Interviewer: The starting design is a 92-residue minibinder against a tetratricopeptide repeat protein from the Bacteroidota/Chlorobiota group.

The target sequence is: MQNTRLEQLKQYLLNEPDDSFLKYAIATEYIKLDQLDEALNYFTELVTTDENYVGTYYHLGKLYEKLSKKDDAEATYKKGLMIARKAGKMHAAAELQQALNSVLGLDYEDD

The starting binder is: MSEEEEEEEEEEEEIEEEVKEFLERHPKALKRFKEELREGGISEEEKREVKRDFQELLDWIKKNGNDFSLELLEEAQELFYDWLDFIAEIES

Here is the predicted structure of the unmutated complex.
């Protein structure tokens, strides 16, 4: 199925190949379309080209959970948490900490 | 939580409020252009203005997007999509 928004995003990315927001947007669009392998490709590329783009780690971790790859999700959340804390991004760190706790079974809601 | 962590949280909230105010201004410009299109179309000069404003938004997100909370990044993405959809409409 063709997605006009996705095609436009890819055109803008061709003009600005180092734009982390465009990669992020394309990856999240692929998640919405349930094309998870494509989403993974763009998020893993984003980690490589801009390791400090904190927005990546929450969604990539959630994507690994959807793929039943809990070890990869845990590692992703931990890396994102380290980066968010070093950059002083405390709201993102709190969200990543909560996601990490959830994948590890450490939250209190189900006990 | 250390005093240093509390200071960083307060600074982050101030930055997020500034970002949020910026993100509220751009929908007003887009709304005006959409009204012009409905009223009789957009001139070639106005198309250039739309594209310039869109490029400024994209450049701003590129420069500042890593400083957004996840919520603000989502809001920025939706605003970007509104502009992108409008650009596609006037280019078609």
């Amino acid at each position: 199925m063709q997605n006009t928004r996705l095609e436009q995003l890819k055109q803008y990315l061709l003009n600005e190949p180092d734009d982390s927001f465009l990669k992020y947007a394309i990856a999240t669009e692929y998640i919405k379309l349930d094309q998870l392998d494509e989403a993974l490709n763009y998020f893993t590329e984003l980690v490589t080209t801009d390791e400090n783009y904190v927005g990546t780690y929450y969604h990539l971790g959630k994507l690994y959970e959807k793929l039943s790859k809990k070890d990869d999700a845990e590692a992703t959340y931990k890396k994102g948490l380290m980066i968010a804390r070093k950059a002083g991004k405390m709201h993102a760190a709190a969200e990543l900490q909560q996601a990490l706790n959830s994948v590890l079974g450490l939250d209190y809601e189900d006990d | 939580m250390s005093e240093e962590e509390e200071e960083e949280e307060e600074e982050e909230e101030e930055i997020e409020e500034e970002v949020k105010e910026f993100l509220e201004r751009h929908p007003k410009a887009l709304k005006r252009f959409k009204e012009e299109l409905r009223e009789g179309g957009i001139s070639e000069e106005e198309k250039r203005e739309v594209k310039r404003d869109f490029q400024e938004l994209l450049d701003w997100i590129k420069k500042n997007g890593n400083d957004f909370s996840l919520e603000l990044l989502e809001e920025a993405q939706e605003l970007f999509y509104d502009w992108l959809d409008f650009i596609a409409e006037i280019e078609s």

How does it sit?

Designer: Every structure and binding effect described here is computed, not measured. Binder helices 2 and 3 cover a largely hydrophobic surface around target L9, Y12, F21 and L22. Binder N66 hydrogen-bonds to the target backbone, several salt bridges surround these contacts, and helix 1 reaches target K89, M90 and H91.

Interviewer: With that design as the reference, what does E13Q+L84P do?

Designer: The predicted effect is strongly negative. Binder E13 only grazes target H91, whereas L84, in helix 3, rests against target Q8, L9 and Y12. The mutant has no reliable pose to compare. Proline probably disrupts the helix, though neither edit is tested alone.

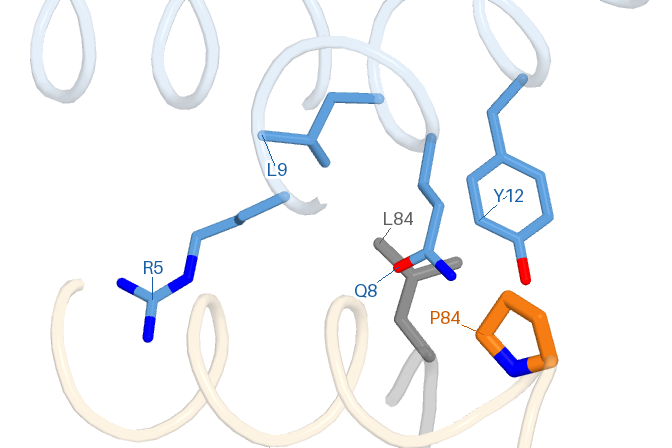
L84P beside target R5, Q8, L9 and Y12, with the old side chain gray, the new one orange and target residues blue. Only one of the repeated predictions is pictured each time, with dashes for its possible hydrogen bonds; the text follows the consensus of the predictions, so the two can differ.

Interviewer: What about E13D+L58Y?

Designer: Its predicted effect is positive, and this mutant becomes the reference. In helix 1, D13 turns a marginal contact with target H91 into a hydrogen bond. In helix 2, Y58 gives up leucine's contact with target Y12, keeps F21 and L22, and hydrogen-bonds to D19. A ring tipped with a hydroxyl plausibly suits a hydrophobic patch bordered by an acid, but either edit could supply the gain.

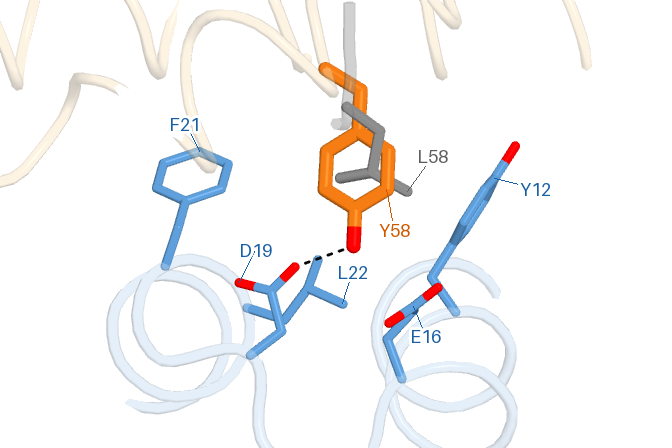
L58Y beside target Y12, D19, F21 and L22.

Interviewer: And L70I, in helix 3?

Designer: The predicted effect is neutral, so the reference stays. Like leucine, isoleucine touches target Y58 and E95 and keeps a backbone hydrogen bond with E95. The site seems to accept either branching pattern.

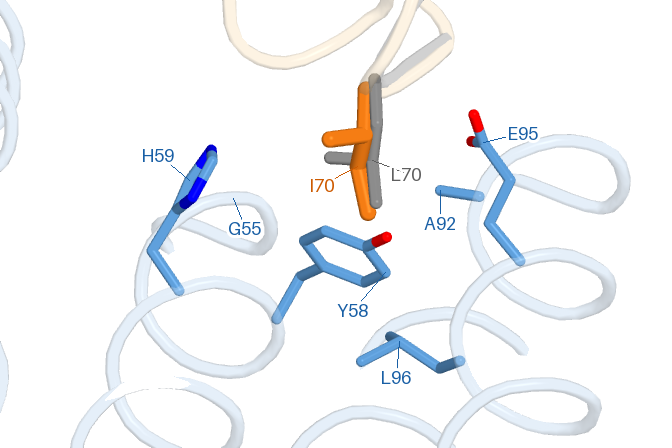
L70I among target Y58, A92, E95 and L96.

Interviewer: How does E16N+K62M fare?

Designer: It has a negative predicted effect. In helix 2, methionine still touches target D19 but cannot replace lysine's salt bridge with target E16. The binder's own E16, in helix 1, loses most of its contact with target H91 on becoming asparagine. Either loss could matter.

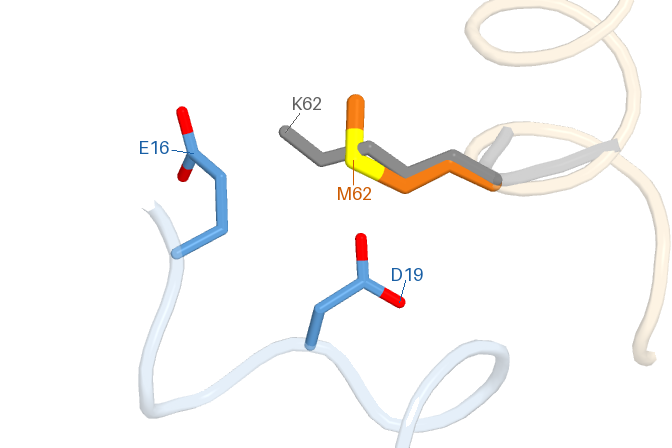
K62M beside target E16 and D19.

Interviewer: What happens with E12L+E16N?

Designer: Here the predicted effect is neutral. Neither new side chain holds a steady contact, and binder E12's hydrogen bonds to the backbone of target M90 and H91 disappear. A new bond from binder N66 to target K89 may compensate. Since E16N is tolerated here, K62M looks the likelier cause of the previous setback.

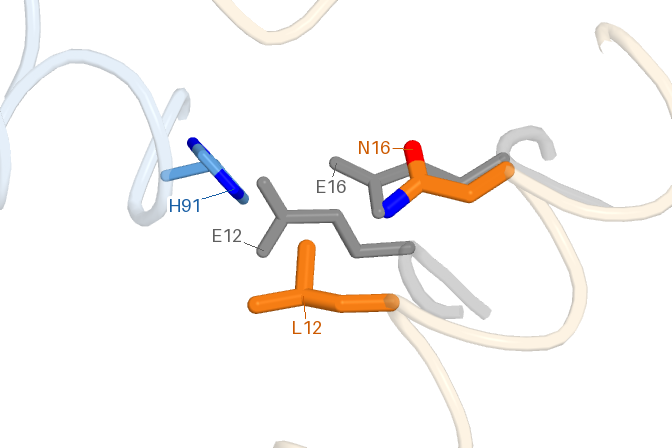
E12L+E16N near target H91, with the old binder laid onto the new pose.

Interviewer: And E16Q alone?

Designer: Neutral again in predicted effect. Glutamine makes no lasting contact with target H91, which suggests that the reference's glutamate contributes little by leaning on it.

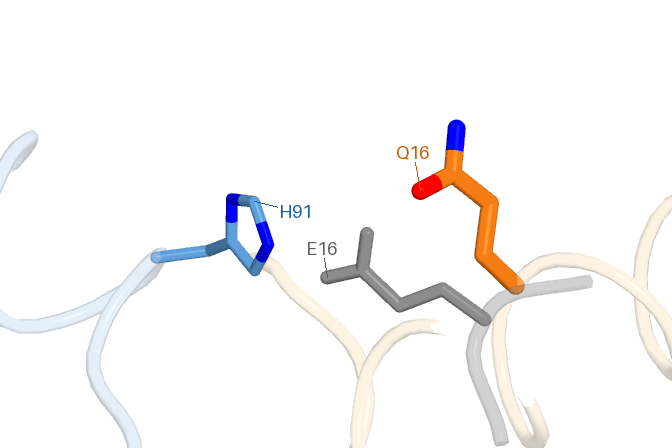
E16Q near target H91.

Interviewer: What does Y81L do, in helix 3?

Designer: The predicted effect is positive, so the reference now carries E13D+L58Y+Y81L. Tyrosine touches target R5, L9 and A25 and hydrogen-bonds to the A25 backbone; leucine keeps only R5 and L9. Elsewhere, binder E9 gains contact with target M90. A smaller hydrophobic side chain may settle more easily here, but the contacts alone do not explain the gain.

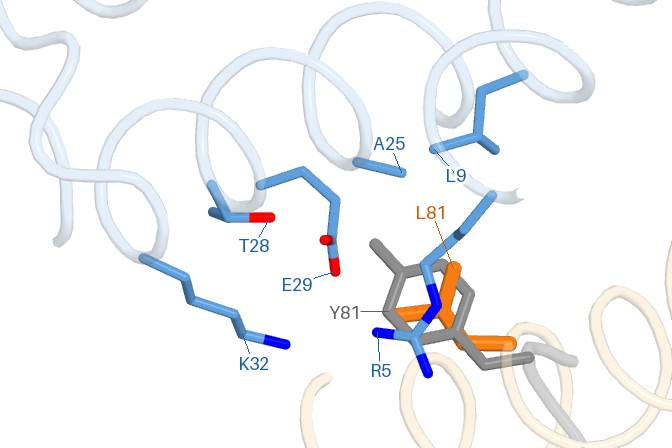
Y81L beside target R5, L9, A25 and E29.

Interviewer: What about N66Q+L73Y?

Designer: That mutant has a strongly negative predicted effect. In helix 2, N66 hydrogen-bonds to the backbone of target N52 and V54 and, through its own backbone, to K89. Glutamine loses these bonds and merely touches target Y53, perhaps because its extra carbon misplaces the amide. In helix 3, Y73 keeps leucine's contacts with target F21 and Y24 and adds a hydrogen bond to Y53. The lost bonds point toward N66Q, although tyrosine's bulk could contribute.

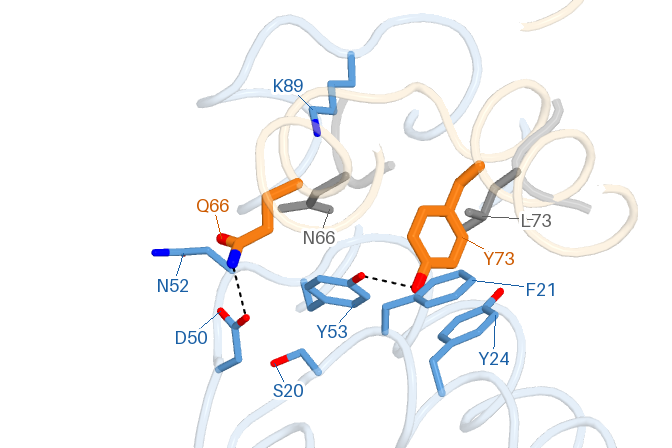
N66Q+L73Y among target F21, Y24, N52, Y53 and K89.

Interviewer: How about D67W, in helix 2?

Designer: The predicted effect is negative. Aspartate forms a salt bridge with target K89, while tryptophan can only lie against it. Helix 1 also loses contacts with target K89 and M90. An opposite charge appears to suit this lysine better than a large ring.

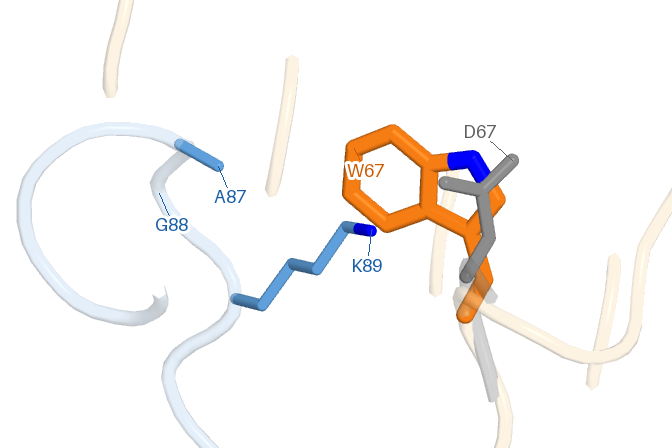
D67W beside target A87, G88 and K89.

Interviewer: And L70I+Q77K?

Designer: Together their predicted effect is neutral. Binder I70 trades target V54 for L96 while keeping Y58, A92 and E95. Further along helix 3, K77 preserves glutamine's contacts with target F21, Y24 and A25 and its hydrogen bond to T28, but brings a positive charge near target K32. Both replacements seem to do much the same work as before.

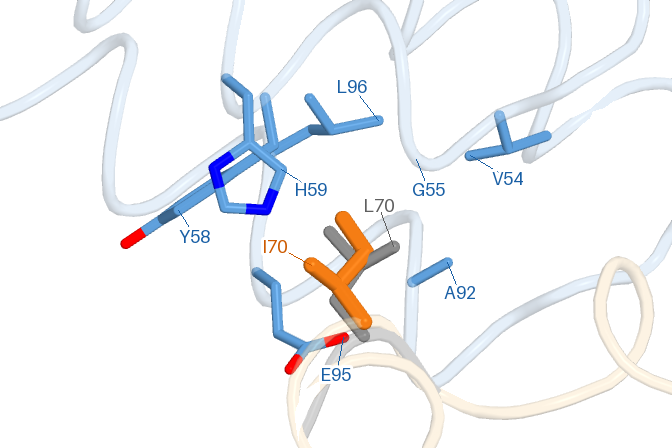
L70I among target V54, Y58, A92, E95 and L96.

Interviewer: What comes of D13N+L81F?

Designer: A neutral predicted effect. Binder N13 retains the hydrogen bond to target H91, so that bond apparently needs no charge. F81 keeps target R5 and L9 and also reaches A25, without a net benefit for the mutant.

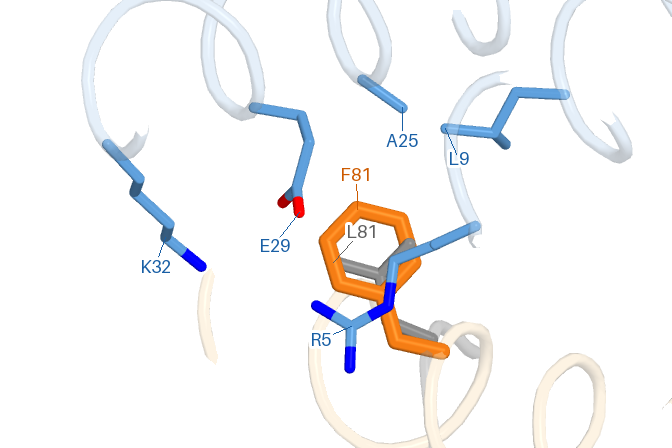
L81F beside target R5, L9 and A25.

Interviewer: What about E8D+E16Q, both in helix 1?

Designer: The predicted effect is negligible. The shorter D8 no longer holds contact with target G88, while Q16 still touches target H91 in this mutant. The G88 contact looks dispensable.

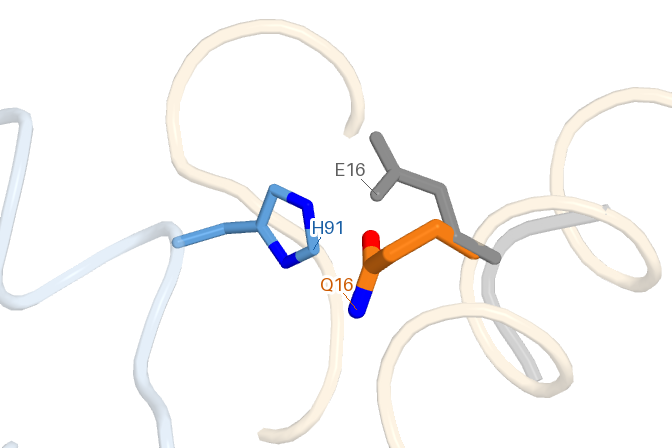
E16Q beside target H91.

Interviewer: How does E12L+E71Y compare?

Designer: Its predicted effect is neutral. Binder L12 touches only target H91, losing glutamate's hydrogen bonds to the target backbone, and D13 loses its bond to H91. In helix 3, Y71 keeps a backbone hydrogen bond with target E95 while removing a negative charge close to it. That relief might offset the losses, or the helix 1 bonds may simply matter little.

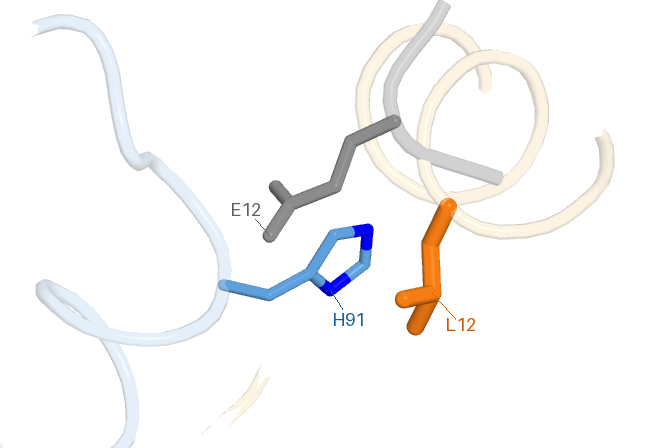
E12L near target H91, with the old binder laid onto the new pose.

Interviewer: And L73H?

Designer: This edit is neutral in predicted effect. Histidine keeps leucine's contacts with target F21 and Y24 and adds a hydrogen bond to Y53. The cost of burying a more polar ring may cancel what that bond offers.

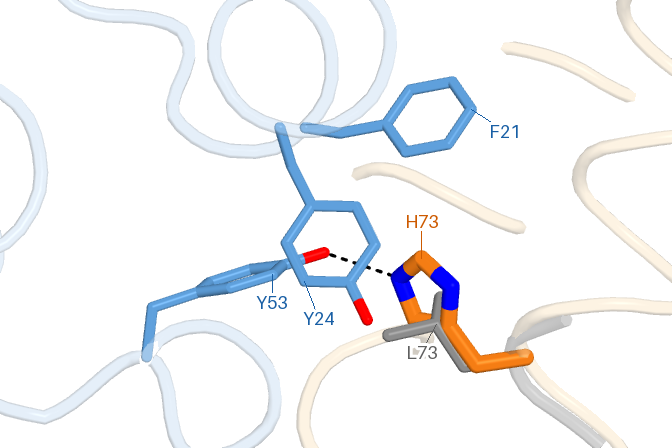
L73H among target F21, Y24 and Y53.

Interviewer: What does Q77K do by itself?

Designer: The predicted effect remains neutral. Lysine lies along target F21, Y24 and A25 and hydrogen-bonds to T28, as glutamine does. A long side chain with a polar tip seems sufficient, even with the like charge of target K32 nearby.

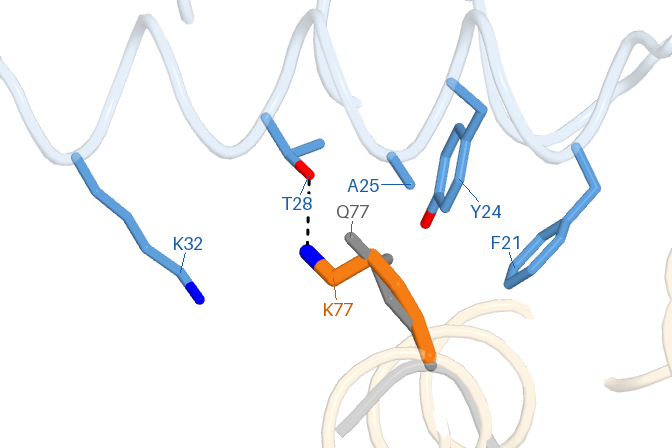
Q77K among target F21, Y24, A25, T28 and K32.

Interviewer: What about N66W+L81W?

Designer: The predicted effect is strongly negative. Binder W66 touches target Y53 and G55 but loses asparagine's hydrogen bonds, and helix 1 sheds contacts with target K89 and M90. W81 contacts target R5 and L9 just as leucine does. As with N66Q+L73Y, position 66 is the likelier cause, but the edits are not separated.

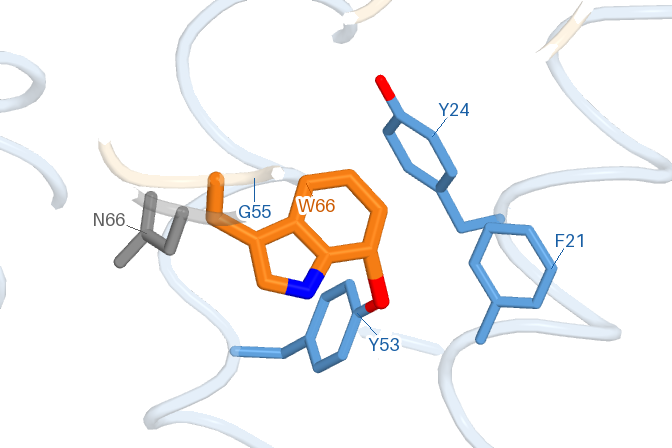
N66W near target F21, Y24, Y53 and G55, with the old binder laid onto the new pose.

Interviewer: Which design comes out best overall?

Designer: The one carrying E13D+L58Y+Y81L. Its predicted effect relative to the start is strongly positive, and its interface is modelled with confidence.

Its sequence is: MSEEEEEEEEEEDEIEEEVKEFLERHPKALKRFKEELREGGISEEEKREVKRDFQELYDWIKKNGNDFSLELLEEAQELFLDWLDFIAEIES

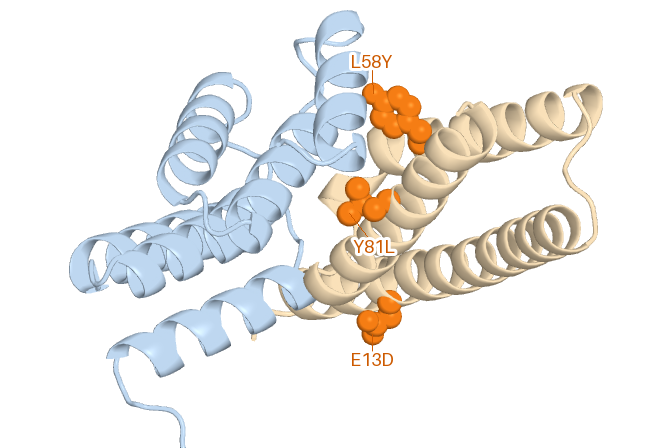
The final complex, with the target pale blue, the binder pale orange and the side chains of E13D+L58Y+Y81L as orange spheres.

Interviewer: What does this target want from a binder?

Designer: The predictions favor hydrophobic coverage of target L9, Y12, F21, L22 and Y24, supplied by binder F54, Y58, I61, L73, F80, L81 and L84. They prefer leucine to tyrosine at binder position 81. They also favor a tyrosine at 58 that reaches target D19, though only its pairing with D13 is tested.

Around that core, they favor matched polar partners: binder N66 for the target backbone, an acid at 67 for target K89, and probably a positive charge at 62 for target E16. There is latitude elsewhere in the binder, with leucine or isoleucine at 70, leucine or histidine at 73, glutamine or lysine at 77, and several substitutions along helix 1.

The changes to avoid are tryptophan at 67 and, judging from paired edits, proline at 84, larger side chains at 66 and loss of the charge at 62.